# Exploring a minibinder's interface with a bacterial DUF3597 protein

The target is a bacterial DUF3597 family protein, possibly a single domain of it: MSIFGNILNKIFHRNQPAQAPRPAPQAAPTPTTPTTAAAPAPATSASVDVEAVLTELATQKGGGGNWRTSIVDLLKLLDLDSSLQARAALGQELGVHAGADGSAEQNIALQKAVWAKLAENGGHVPATLRD

The starting design is a 92-residue minibinder: SYEKRFRDIKDDLERALRDVLKLERIVRRYGPSAKNSKVFKLILENTINEYESTRRDYYELKAKAGGFERLKREIENLIRAFERAMERLERQ

Modelled complex:
């Protein structure tokens, strides 16, 4: 679907709790826990710590550049297309029009919009990233 | 294709150079105190970060791809121009 949807998936799937294989992963049809099958909790577990997820990912890749303040580095860290064309599409998707596509003003606004949108979708994003 | 990747790098460097030259004009017009504004600092930080990311991409691609000598010269000219403009800006 969308570039933002891919961003969301990369961060929230990455933060799949270390629901390390619960003791019986192969006995899939387990009548033992129908109601407590954690149906509600795991998906909405206390907000996803976006900065922690991205920091860990940056460590695994040997550094994420300046992903906190660069939309290009953020997209690269998530293994997503960071080209000018992709950023222009993301701007259309998020309604961001702070400057010409590719300008610093537009890039800064894009990243702030991504942080805000992640926070709206259950991510915990510290104010220092969102400001 | 390698050619498209080189052209994308060139486009990003042209935009980065335009941004640093704009900041230099702002300082020339309004004086060095313009560097103290939050907006100036944010634009400068973003410009440096995007430049460094693009420059890294260039040298990685250069190591893999033979040919494209005209594009490589153009890209390296942009790198030099950016770095000279950044040095001038920092001396202000």
């Amino acid at each position: 679907m969308s570039i933002f949807g891919n961003i969301l998936n990369k961060i929230f799937h990455r933060n799949q709790p270390a629901q390390a294989p619960r003791p019986a992963p192969q006995a899939a049809p387990t009548p033992t826990t129908p109601t407590t099958a954690a149906a509600p909790a795991p998906a909405t577990s206390a907000s996803v710590d976006v900065e922690a997820v991205l920091t860990e990912l940056a460590t695994q890749k040997g550094g994420g550049g300046n992903w906190r303040t660069s939309i290009v580095d953020l997209l690269k860290l998530l293994d997503l297309d960071s080209s000018l064309q992709a950023r222009a599409a993301l701007g259309q998707e998020l309604g961001v029009h702070a400057g010409a596509d590719g300008s610093a003003e537009q890039n800064i606004a894009l990243q702030k919009a991504v942080w805000a949108k992640l926070a709206e979708n259950g991510g915990h994003v510290p104010a220092t990233l969102r400001d | 294709s390698y050619e498209k990747r080189f052209r994308d790098i060139k486009d990003d460097l042209e935009r980065a150079l335009r941004d640093v030259l704009k900041l230099e004009r702002i300082v020339r017009r309004y004086g060095p105190s313009a560097k103290n504004s939050k907006v100036f600092k944010l634009i400068l930080e973003n410009t440096i970060n995007e430049y460094e990311s693009t420059r890294r991409d260039y040298y990685e691609l250069k190591a893999k791809a033979g040919g494209f000598e005209r594009l490589k010269r153009e890209i390296e000219n942009l790198i030099r121009a950016f770095e000279r403009a950044m040095e001038r800006l920092e001396r202000q």

Two binder helices face the site. On helix 1, D12 and K22 form salt bridges with target R87 and E105, while R15 and D19 hydrogen-bond to the target backbone at D101 and A104. On helix 3, I43 and N46 lie against the target helix bearing A104, E105 and I108. Further along, binder N49, E50, S53, R56 and D57 meet a polar patch of target residues: N66, T69, S70, D73 and K76.

All structures and binding outcomes here are computational predictions, and none has been measured experimentally.

## 1. D12Y

What happens when D12Y puts an aromatic ring in place of an acid on helix 1? The calculation disfavors it. Binder D12 pairs with target R87, whereas the variant cannot be placed reliably on the target. Losing that charge pair is a plausible cause.

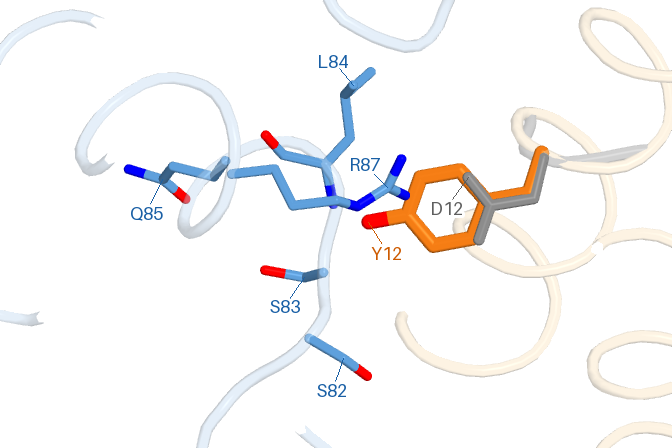
D12Y, overlaid on the earlier design's pose, with the old side chain gray, the new one orange and target residues, including L84 and R87, blue. These views use one predicted model apiece and draw its polar contacts as dashes; the text counts only contacts that most of the models share.

## 2. V39K

How does V39K, which adds a positive charge to helix 3, fare? It is expected to give a stronger binder, and this variant becomes the parent sequence, the basis for further replacements. Valine has no lasting target contact, while lysine grazes target E105, and binder D19 no longer sits near that residue's negative charge. These small shifts do not clearly explain the gain.

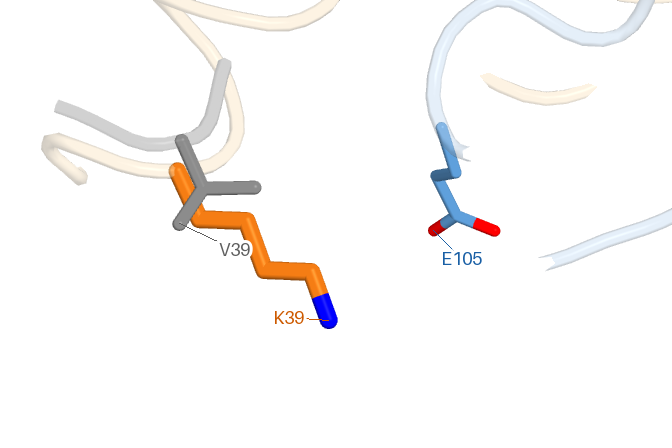
V39K beside target E105.

## 3. S53R

Does helix 3 accept a long, basic side chain through S53R? Here the calculation strongly disfavors it. Serine hydrogen-bonds to target D73 and K76, but with arginine no dependable binding arrangement emerges, so the contacts cannot show why.

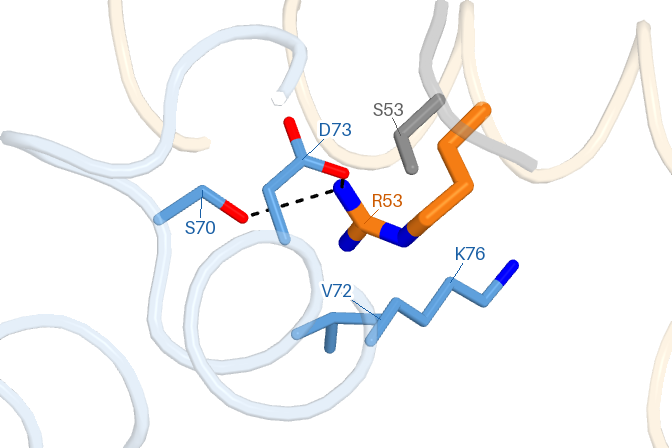
S53R with target S70, V72, D73 and K76.

## 4. D19N

What follows when D19N turns a helix 1 acid into its amide? A much weaker binder is expected. Aspartate rests against target S103 and A104 and hydrogen-bonds to the A104 backbone, while the variant's placement is uncertain. Since the two side chains are similar in size, the charged carboxylate may be the better partner for that backbone.

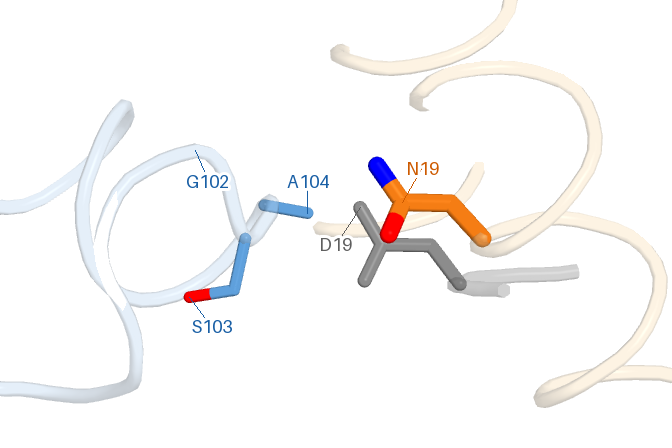
D19N with target G102, S103 and A104.

## 5. N46M

How does the design respond to N46M, a nonpolar replacement on helix 3? It is heavily disfavored by the calculation. Asparagine touches target A104 and I108 and hydrogen-bonds to the backbone of T69. The variant yields no trustworthy complex, perhaps because the longer methionine fits poorly where a compact amide sits.

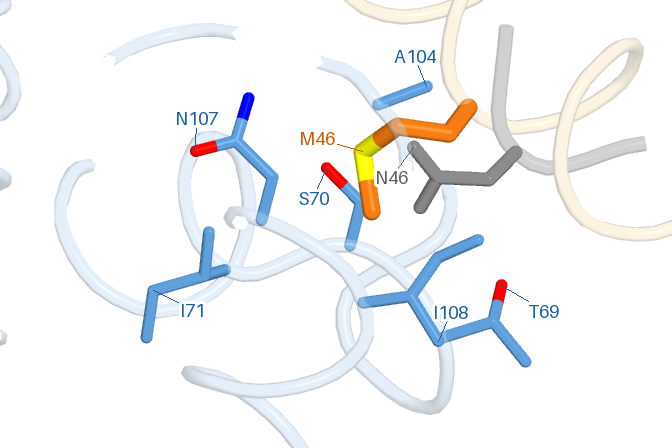
N46M among target residues including T69, A104 and I108.

## 6. R15M

What does methionine do on helix 1, as R15M? This variant is expected to be a much stronger binder and becomes the parent sequence. Arginine touches target G102 and hydrogen-bonds to the D101 backbone. Methionine gives up that bond and lies along both G102 and S103, suggesting that this loop suits an uncharged, flexible partner. The gain comes even though binder D8 now approaches the like charge of target D81, and binder E50 loses a hydrogen bond to the target's I71 backbone.

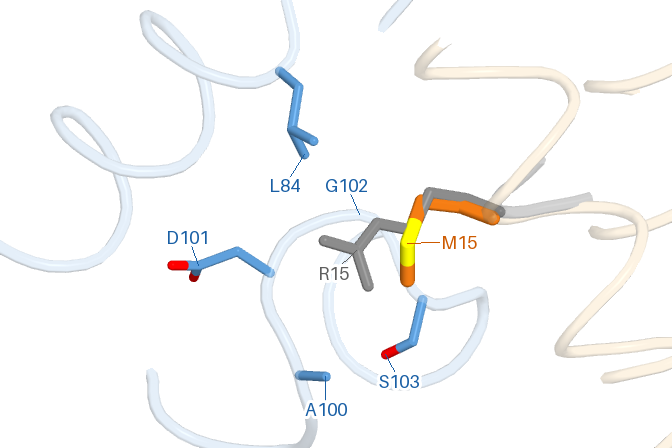
R15M with target L84 and the stretch from A100 to S103.

## 7. M15K

Can lysine, also long and flexible, fill this position through M15K? The calculation disfavors it by a wide margin. Contact with target G102 survives, but that with S103 disappears, and moving binder D8 away from target D81 does not compensate. Both basic residues trail methionine, possibly because a charge is costly to shield from water against this loop.

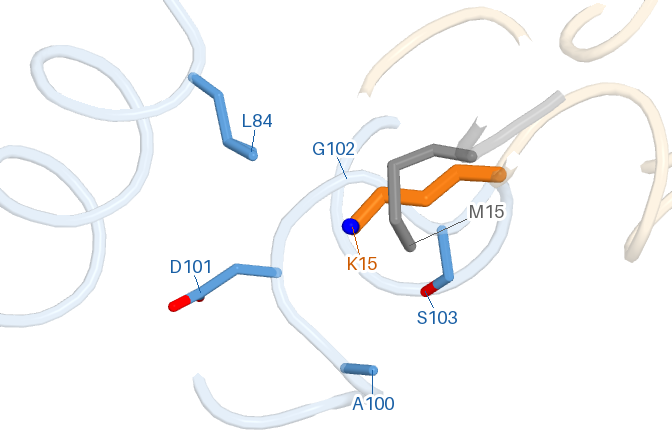
M15K with target residues including G102 and S103.

## 8. D19Y

What if D19Y brings a large ring to helix 1? The expected result is a far weaker binder. Aspartate fits against target S103 and A104 and bonds to the latter's backbone, while the variant has no convincing placement. Together with D19N, this suggests a need for a small, negatively charged hydrogen-bond acceptor.

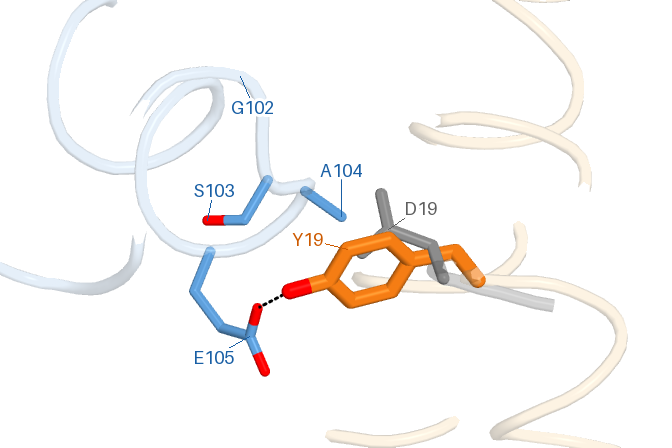
D19Y with target G102, S103, A104 and E105.

## 9. L21K

Does exchanging a hydrophobic helix 1 residue for a charged one, L21K, matter? The calculation sees little difference, and the parent sequence keeps leucine. Neither side chain holds a contact with the target, which probably accounts for the tolerance.

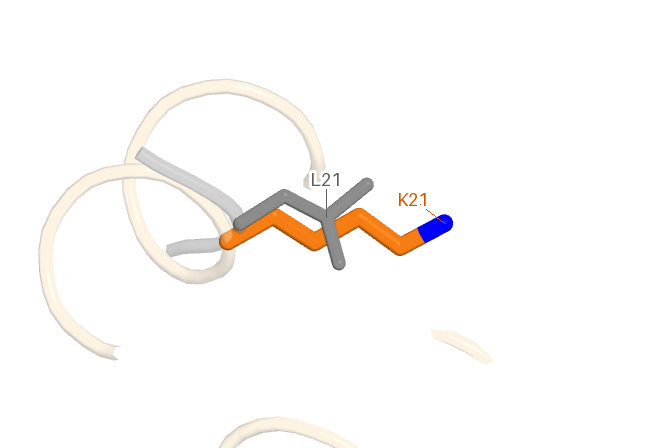
L21K, with no target residue near enough to draw.

## 10. I43S

How does I43S, a small polar replacement on helix 3, compare? It is expected to weaken binding. Isoleucine presses against target E105, whereas serine only brushes A104, E105 and I108. Its neighbors change too: binder K39 loses the salt bridge it makes with E105 in the parent sequence, L42 leaves target I108, and D19 comes near E105's negative charge. Nonpolar bulk here may support the surrounding interface.

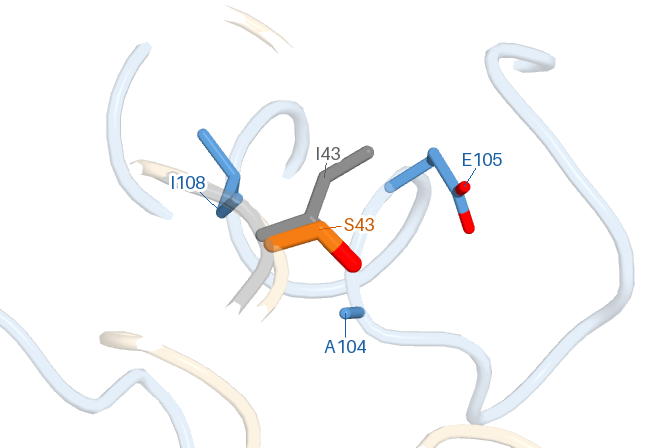
I43S with target A104, E105 and I108.

## 11. L42F

What comes of enlarging the adjacent residue with L42F? The variant is disfavored by the calculation. Leucine nestles against target I108, but phenylalanine makes only glancing contact despite its size. A flat, rigid ring seems to match this surface less well than a branched chain.

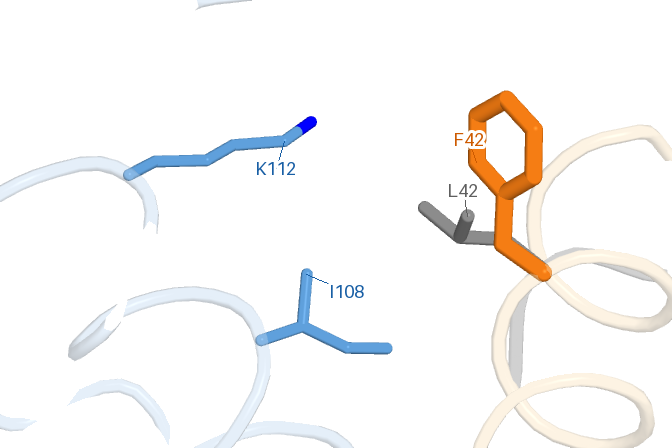
L42F with target I108 and K112.

## 12. I43V

Does trimming one carbon with I43V change things? Expected binding stays about level, so isoleucine remains. Like serine, valine trades firm contact with target E105 for light touches on A104, E105 and I108, but the neighboring contacts persist. Binder D8 also moves away from target D81. A branched, nonpolar side chain may be enough here.

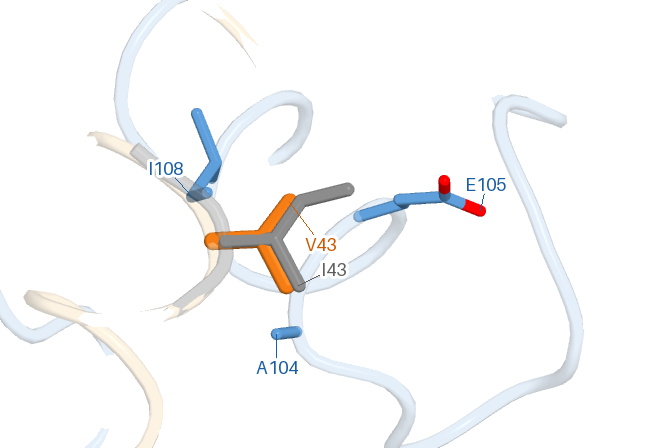
I43V with target A104, E105 and I108.

## 13. S53R

How does S53R fare in a parent sequence carrying V39K+R15M? This time it is favored by the calculation and carried forward. In this background serine hydrogen-bonds to target D73. Arginine forms a salt bridge with D73 and lies along V72 and K76, which apparently outweighs binder N46 losing its bond to the target's T69 backbone.

The same replacement can thus have opposite predicted effects in different backgrounds. R15M, the only difference between the two, may steady the complex enough to accommodate arginine, though the contacts do not show how.

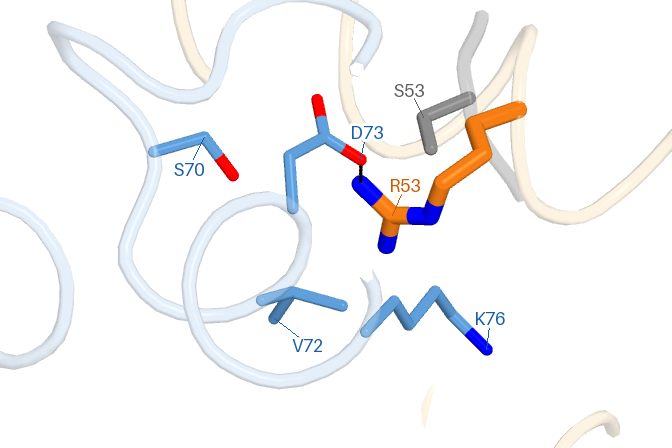
S53R beside target S70, V72, D73 and K76.

## 14. N46D

What happens when N46D converts a helix 3 amide into an acid? A weaker binder is expected. Both residues sit against target A104 and I108, so the contacts alone do not explain the difference. One possibility is the cost of holding a charge against those nonpolar side chains.

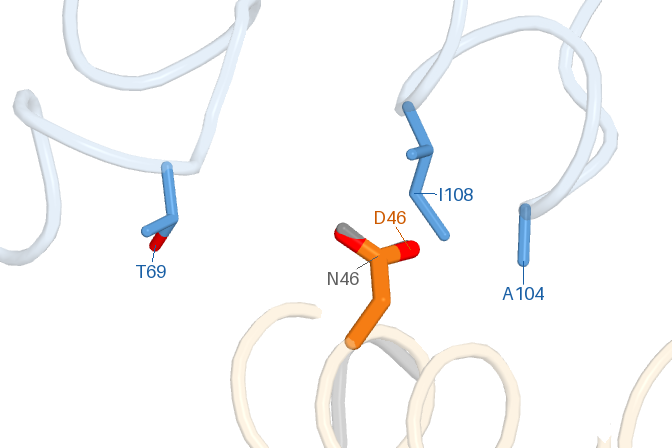
N46D with target T69, A104 and I108.

## 15. S37K

Does a positive charge in a binder loop, S37K, make a difference? The calculation has no clear preference, and serine stays. Neither residue engages the target consistently, in keeping with a position outside the interface.

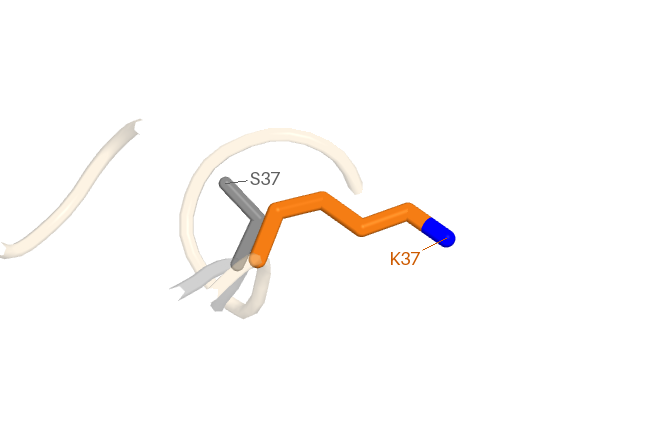
S37K, with no target residue close enough to show.

## 16. K39E

What does reversing a helix 3 charge with K39E do? Expected binding is essentially unchanged, and the parent sequence retains lysine. Glutamate loses the salt bridge to target E105 and finds no steady partner, while binder D19 again lies near E105. The contacts do not explain this tolerance, and it cautions against crediting the earlier V39K gain to positive charge.

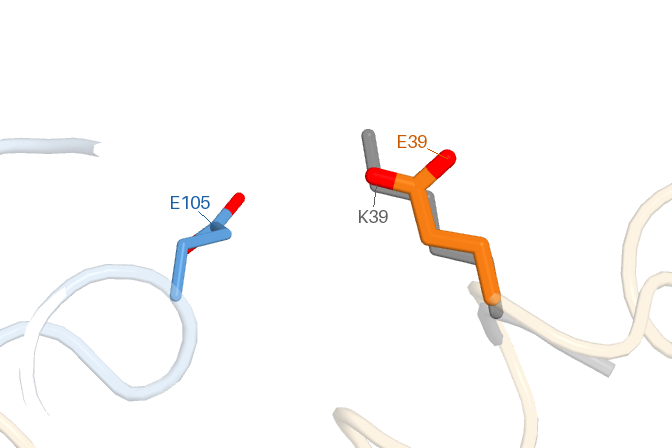
K39E beside target E105.

## 17. R53W

Can another large side chain stand in for arginine through R53W? The calculation sharply disfavors it. Arginine combines contact with target V72 and K76 with a salt bridge to D73, whereas the variant settles into no reliable arrangement. Tryptophan's rigidity and lack of charge may both contribute.

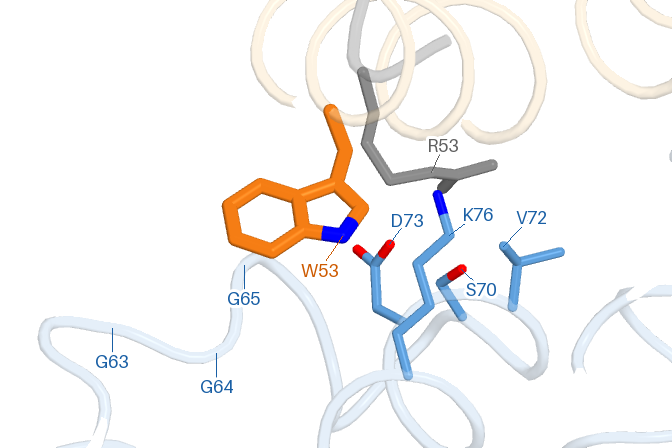
R53W among target residues including V72, D73 and K76.

## What the target asks of a binder

The best design carries V39K+R15M+S53R and is expected to be a much stronger binder than the start, with a confidently modeled interface: SYEKRFRDIKDDLEMALRDVLKLERIVRRYGPSAKNSKKFKLILENTINEYERTRRDYYELKAKAGGFERLKREIENLIRAFERAMERLERQ

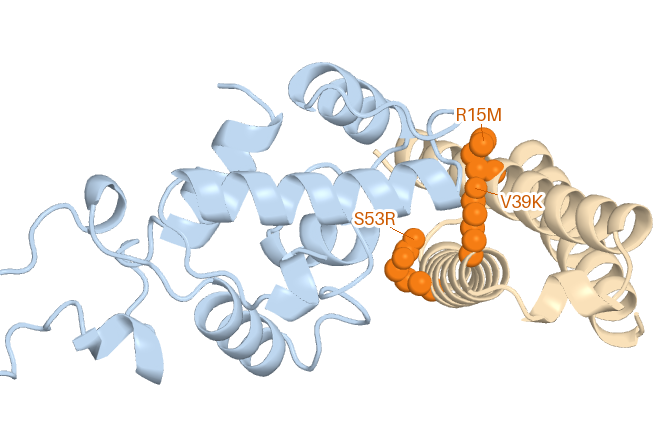
The final complex, with the target pale blue, the binder pale orange and side chains that differ from the start as orange spheres.

On binder helix 1, the predictions favor an acid at position 12 facing target R87, methionine at 15 along target G102 and S103, and aspartate at 19 against the target's A104 backbone. They disfavor tyrosine at 12 or 19, basic residues at 15, and even the closely related asparagine at 19.

On helix 3, they favor branched nonpolar residues against the target helix bearing E105 and I108: leucine at 42 and isoleucine or valine at 43. Phenylalanine at 42 and serine at 43 fare worse. Position 46 prefers compact, neutral asparagine to methionine or aspartate. At 53, arginine facing target D73 is favored in the V39K+R15M background but not with V39K alone, and tryptophan is disfavored.

Position 39 takes either lysine or glutamate, and lysine at 21 or 37 makes little predicted difference. Binder K22, E50 and D57 keep their modeled polar contacts with target E105, S70 and K76, respectively, although no variant tests how much they matter.